The surface covered by this nanobody was a patch of beta strands and adjoining loops on the PH domain-containing protein DDB_G0287875 from Dictyostelium discoideum. It was rich in arginine and lysine, with tyrosine, leucine and isoleucine side chains alongside.

Target sequence: SKGKSGWLLRKRPGRYDKLYSVSKADKYLRLYENEDTDNDPLYELSLENSIIELKQDLHLQLTLGNSERYIFTHESESEIVSWAQELQATMN

Starting nanobody: AVQLQASGGGFVQPGGSLRLSCAASGFVFMNIQMGWFRQAPGKEREFVSDIDSIGASIEYADSVKGRFTISRDNSKNTVYLQMNSLRAEDTATYYCARYEWRDDAFDIWGQGTQVTVSS

Computed backbone of the complex, before any changes:
Amino acid sequence: SKGKSGWLLRKRPGRYDKLYSVSKADKYLRLYENEDTDNDPLYELSLENSIIELKQDLHLQLTLGNSERYIFTHESESEIVSWAQELQATMN
Amino acid sequence: AVQLQASGGGFVQPGGSLRLSCAASGFVFMNIQMGWFRQAPGKEREFVSDIDSIGASIEYADSVKGRFTISRDNSKNTVYLQMNSLRAEDTATYYCARYEWRDDAFDIWGQGTQVTVSS
Repeated sequence: SKGKSGWLLRKRPGRYDKLYSVSKADKYLRLYENEDTDNDPLYELSLENSIIELKQDLHLQLTLGNSERYIFTHESESEIVSWAQELQATMN
Repeated sequence: AVQLQASGGGFVQPGGSLRLSCAASGFVFMNIQMGWFRQAPGKEREFVSDIDSIGASIEYADSVKGRFTISRDNSKNTVYLQMNSLRAEDTATYYCARYEWRDDAFDIWGQGTQVTVSS
């Protein structure tokens, strides 16, 4: 995988947090408040031993090796599918 | 069985502090977002605060911002509510609840713990 960057919507009660998301070959998904990735990420998620599931409602469920679970979506169907493919490829 | 047990309520004078705890069992706590709600007699249950699975995203109702702090300790399967600068209007039964994203709703509720702020 060559990595991927872009916005994802992270499900919260009654809302979504818009997070700038960066996946790199180091097997981490980093979620930032904005595109200024020189700042510390709000979340630094290890993809090692994680499970990625794309639900029929276009929500991407990421379950980390430590059992933490994150739910993402995107306005574009092709974009959320692309993220699922990227994250799965990064884990392989 | 899924259970949420809230505790730490009591009687306190205005300006005082209390710390509520909500112990969880029967589910994988560390992957679940949690919330605190309260209900005073004759009023609808109202939102107080919520916290995501790791404490990186937190919300508060306007009425409690700056006075209440939500936190969690995933090693103890517990969520907390530190309540400072308490006022008479904070008097209520406080409930913790588990978030279910598929329904965008809180689906499991604790029994509640009474907080009474009175001089």

Every structure and outcome described here was computed, and no affinity was measured. Residues are numbered sequentially along each chain, not by an antibody scheme.

In the starting model, the binder's CDR1 lay along target residues Asn66 to Arg69 and reached Lys11 and Arg12. CDR2 faced the target's Arg10, Arg12, Arg15 and Tyr43, while CDR3 met its Lys11 to Gly14 stretch, His59 and Ile71.

The first variant, Ala56Phe, replaced a CDR2 alanine that rested against target Tyr43. It ranked far worse than the start. No reliable binding pose emerged, suggesting that a phenyl ring was too bulky for the site.

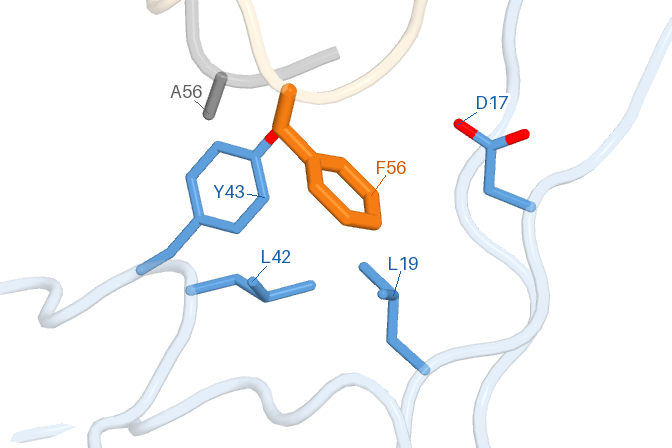
Ala56Phe is shown with target Asp17, Leu19, Leu42 and Tyr43, with the old side chain gray, the new one orange and target residues blue. Only one of the repeated predictions is pictured each time, with dashes for its possible hydrogen bonds; the text follows the consensus of the predictions, so the two can differ.

Ala56Leu put an aliphatic side chain in the same place beside target Tyr43. This variant scored far below the start. Its placement was also uncertain, perhaps because leucine, like phenylalanine, extends too far from the backbone.

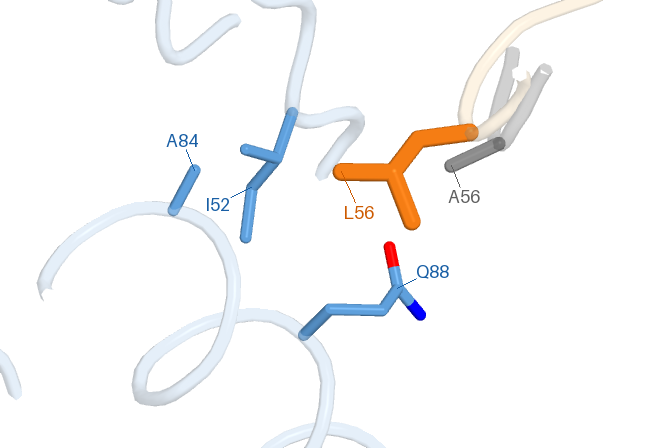
Ala56Leu appears with target Ile52, Ala84 and Gln88, the old binder overlaid on the new pose.

Ala56Val exchanged the methyl group touching target Tyr43 for a branched side chain. It ranked better and became the best design so far. Valine kept that contact and added target Leu42, while binder Asp52 and Trp101 gained packing against target Arg10 and Lys55, respectively. Together, the replacements at position 56 implied a shallow hydrophobic site with room for only a little more than alanine.

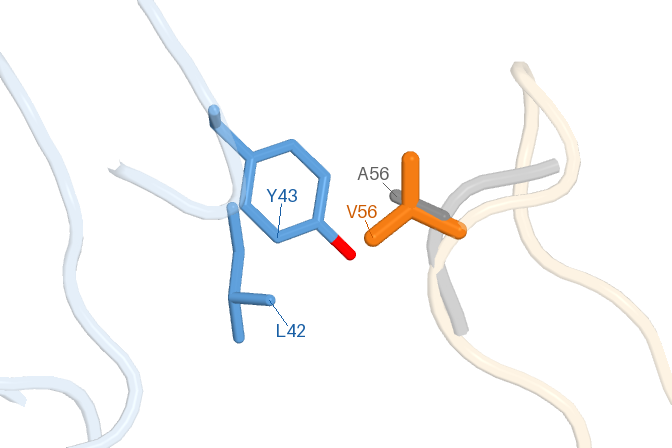
Ala56Val is shown beside target Leu42 and Tyr43.

With Val56 carried forward, Asn31Asp gave a negative charge to a CDR1 residue lying against target Glu68 and Arg69. The predicted effect was strongly negative. Aspartate formed a salt bridge with Arg69, and new contacts appeared nearby, but binder Gln33 lost its hydrogen bond to the target's Lys11 backbone, and binder Asp52 and Ile54 lost packing against target Arg10 and Glu68. These shifts, possibly with repulsion from Glu68, may have outweighed the new ion pair.

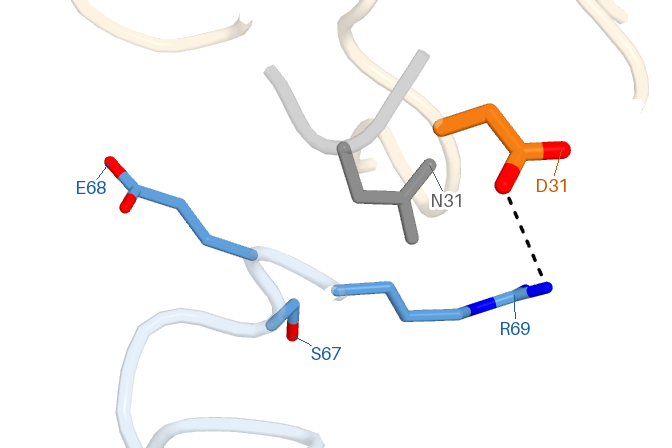
Asn31Asp is drawn with target Ser67, Glu68 and Arg69.

Asp52Tyr altered a CDR2 residue that formed a salt bridge with target Arg10, touched Arg12 and hydrogen-bonded to Tyr43. The result was a far poorer predicted binder than the best design so far. It could not be placed with confidence, plausibly because a large neutral ring had displaced a compact charge suited to the arginines.

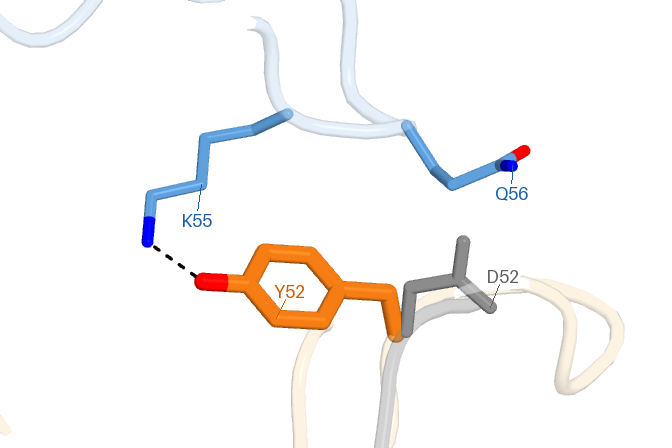
Asp52Tyr appears with target Lys55 and Gln56, the old binder superimposed on the new pose.

Asn31Ser shortened the binder side chain that lay against target Glu68 and Arg69. It scored above the best design so far and was kept alongside Val56. Serine still touched Arg69 and hydrogen-bonded to the target's Ser67 backbone, as asparagine had in the starting model, while binder Met30 gained contact with Glu68. A small, neutral hydroxyl probably fitted this strand more easily than an amide or a carboxylate.

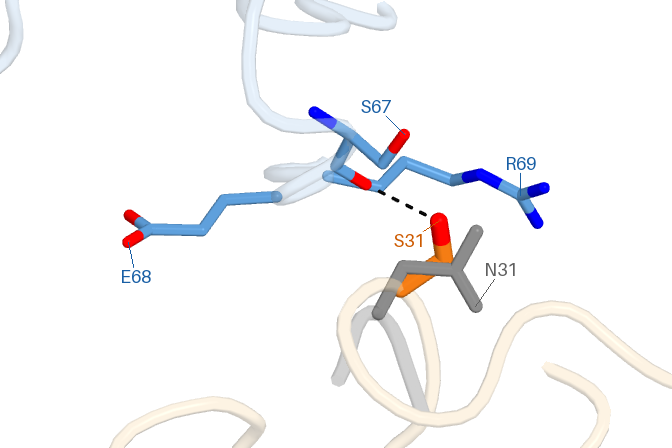
Asn31Ser is shown with target Ser67, Glu68 and Arg69.

Ile51Trp+Phe106Lys changed a CDR2 isoleucine that only grazed target Arg12 and a CDR3 phenylalanine that rested on target Pro13. The pair was predicted to be highly deleterious, and the model found no convincing pose. Tryptophan may have crowded CDR2, or lysine may have traded useful packing for repulsion from a basic surface; the effects could not be separated.

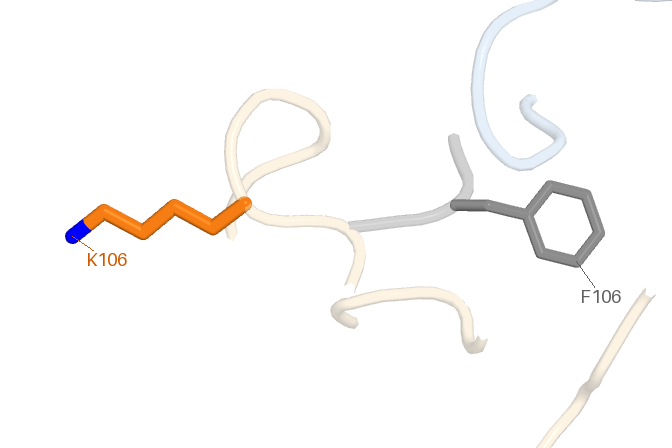
Phe106Lys is shown with the old binder overlaid on the new pose and no target residue near enough to draw.

Ile32Glu+Asp50Glu involved a CDR1 isoleucine in marginal contact with target Arg69 and a CDR2 aspartate that paired with target Arg12 and touched Pro13. The combination was predicted to be neutral and was not kept. Glu32 formed a salt bridge with Arg69, and Glu50 reached target Arg15 as well as Arg12. Binder Met30, Ser31 and Asp52 each lost some packing, which may have offset the added attraction.

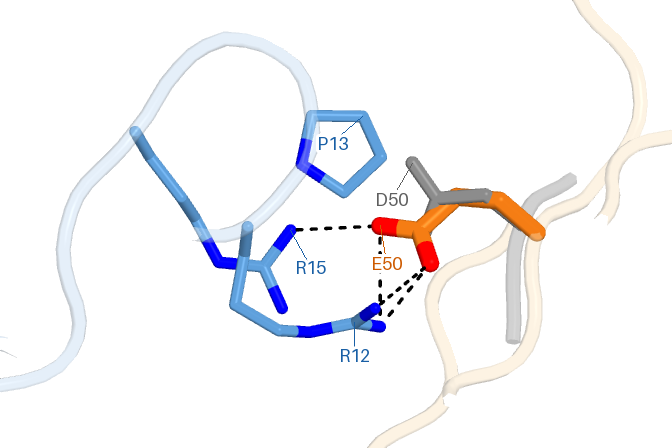
Asp50Glu is drawn with target Arg12, Pro13 and Arg15.

Met30Ile+Ile32Tyr replaced the CDR1 methionine lying against target Asn66 and Glu68, together with the isoleucine that skimmed Arg69. This variant ranked better, and both replacements joined Ser31 and Val56 in the best design so far. Ile30 lay against target Ser67 and Glu68, and Tyr32 against Arg69, which binder Ser31 no longer touched. Aromatic rings often pack well against arginine, and beta branching restricts a side chain's motion, so either replacement could have contributed.

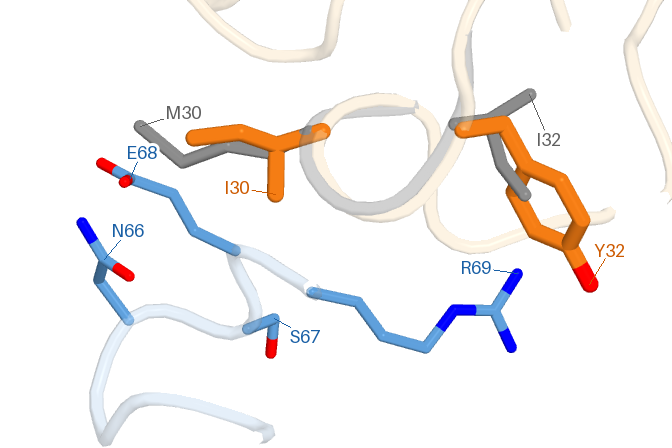
Met30Ile+Ile32Tyr is shown with target Asn66, Ser67, Glu68 and Arg69.

Gln33Asp replaced a CDR1 glutamine that hydrogen-bonded to target Arg12 and the Lys11 backbone. It scored about level with the best design so far, so glutamine stayed. Aspartate made a salt bridge with Arg12 and polar contacts formed elsewhere, but the bond to Lys11 disappeared, as did binder Tyr32's packing on target Arg69 and binder Glu59's salt bridge to target Arg15. Gains and losses apparently balanced.

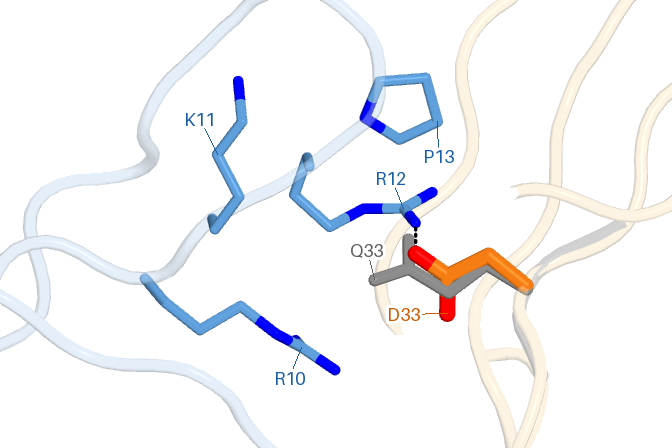
Gln33Asp appears with target Arg10, Lys11, Arg12 and Pro13.

Ile30Met+Asp104Glu restored methionine where isoleucine touched target Ser67 and Glu68, and lengthened a CDR3 aspartate that paired with target Lys11 and hydrogen-bonded to the Gly14 backbone. It ranked far worse than the best design so far. No dependable pose was obtained. The longer acid may have spoiled the geometry of those bonds, but the methionine could also have been responsible.

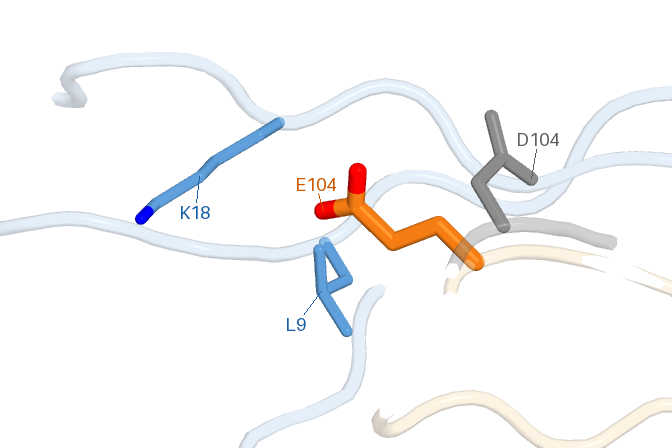
Asp104Glu is shown with target Leu9 and Lys18, the old binder laid over the new pose.

Ile30Met+Asp50Glu combined the same reversion beside target Ser67 and Glu68 with a lengthening of the aspartate at target Arg12 and Pro13. The predicted effect was large and negative, and the binder's placement was uncertain. Glu50 had been tolerated alongside Glu32, and Met30 before Tyr32 arrived, so the effect of at least one replacement seemed to depend on its surroundings.

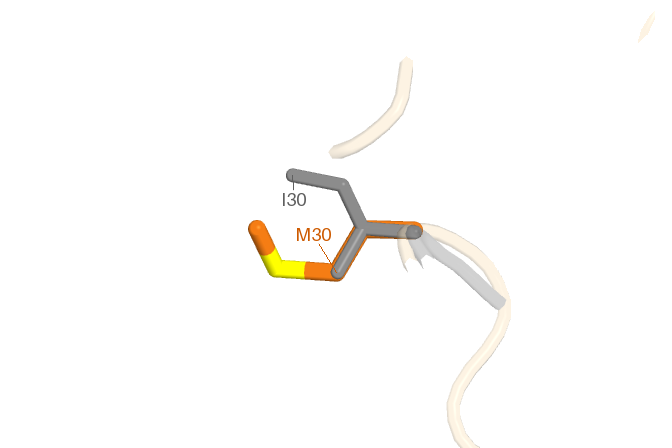
Ile30Met is shown with the old binder superimposed on the new pose and no target residue within drawing range.

Ser57Gln extended a CDR2 serine that hydrogen-bonded to target Arg12, Arg15 and Asp17. The ranking was essentially unchanged, and serine was retained. Glutamine kept the bond to Asp17 and its own backbone bond to Arg12, but exchanged side-chain bonds to Arg12 and Arg15 for ones to target Arg10 and Tyr43. One polar network seemed to serve as well as the other.

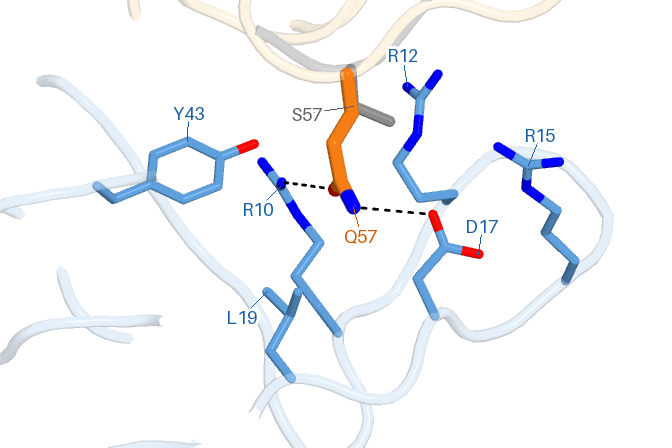
Ser57Gln is drawn with target Arg10, Arg12, Arg15, Asp17, Leu19 and Tyr43.

Ile30Met+Trp101Phe changed the isoleucine against target Ser67 and Glu68 and shrank a CDR3 tryptophan that spanned target Lys55, His59 and Ile71. The variant scored far below the best design so far and gave no trustworthy pose. The smaller ring may have covered that patch poorly. However, every variant that put Met30 back beside Tyr32 fell sharply, so the shared reversion was also a candidate, though never tested alone.

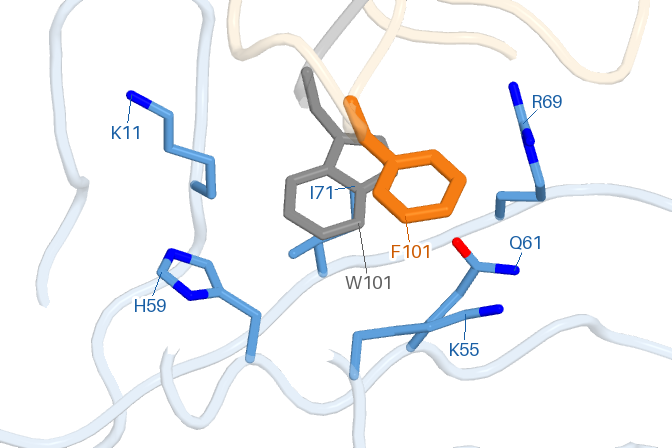
Trp101Phe appears with target Lys11, Lys55, His59, Gln61, Arg69 and Ile71.

The best design overall was Met30Ile+Asn31Ser+Ile32Tyr+Ala56Val. It ranked far better than the start, and its interface was predicted with confidence.

Final sequence: AVQLQASGGGFVQPGGSLRLSCAASGFVFISYQMGWFRQAPGKEREFVSDIDSIGVSIEYADSVKGRFTISRDNSKNTVYLQMNSLRAEDTATYYCARYEWRDDAFDIWGQGTQVTVSS

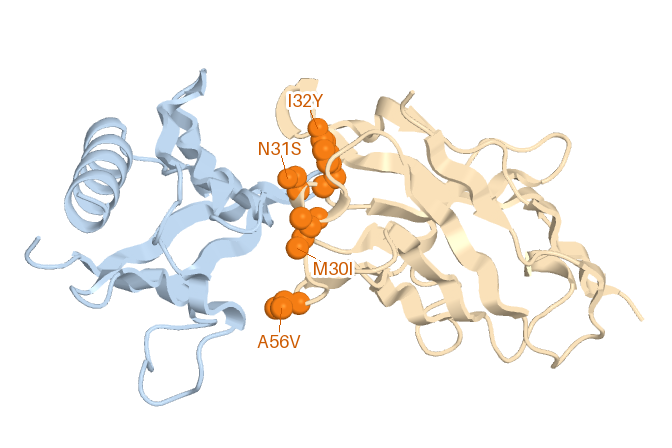
The whole final complex is shown with the target pale blue, the binder pale orange and the side chains that differ from the start as orange spheres.

Against this target, the predictions favored acidic binder residues facing the basic patch: Asp52 at Arg10, Asp50 at Arg12, Glu59 at Arg15 and Asp104 at Lys11. Around them, they favored a compact hydrophobic valine at binder position 56, a small neutral serine at 31, and Ile30 together with Tyr32. Binder positions 33 and 57 each accepted another polar side chain. The aromatic Tyr99, Trp101 and Phe106 supplied CDR3 packing, although their individual contributions were not isolated.

The predictions argued against leucine or phenylalanine at binder position 56, aspartate at 31 and tyrosine at 52, and less directly against the paired changes involving 30, 51, 101, 104 and 106. Variants with new salt bridges never ranked better, so on this charged surface the models appeared to reward close fit more than extra charge.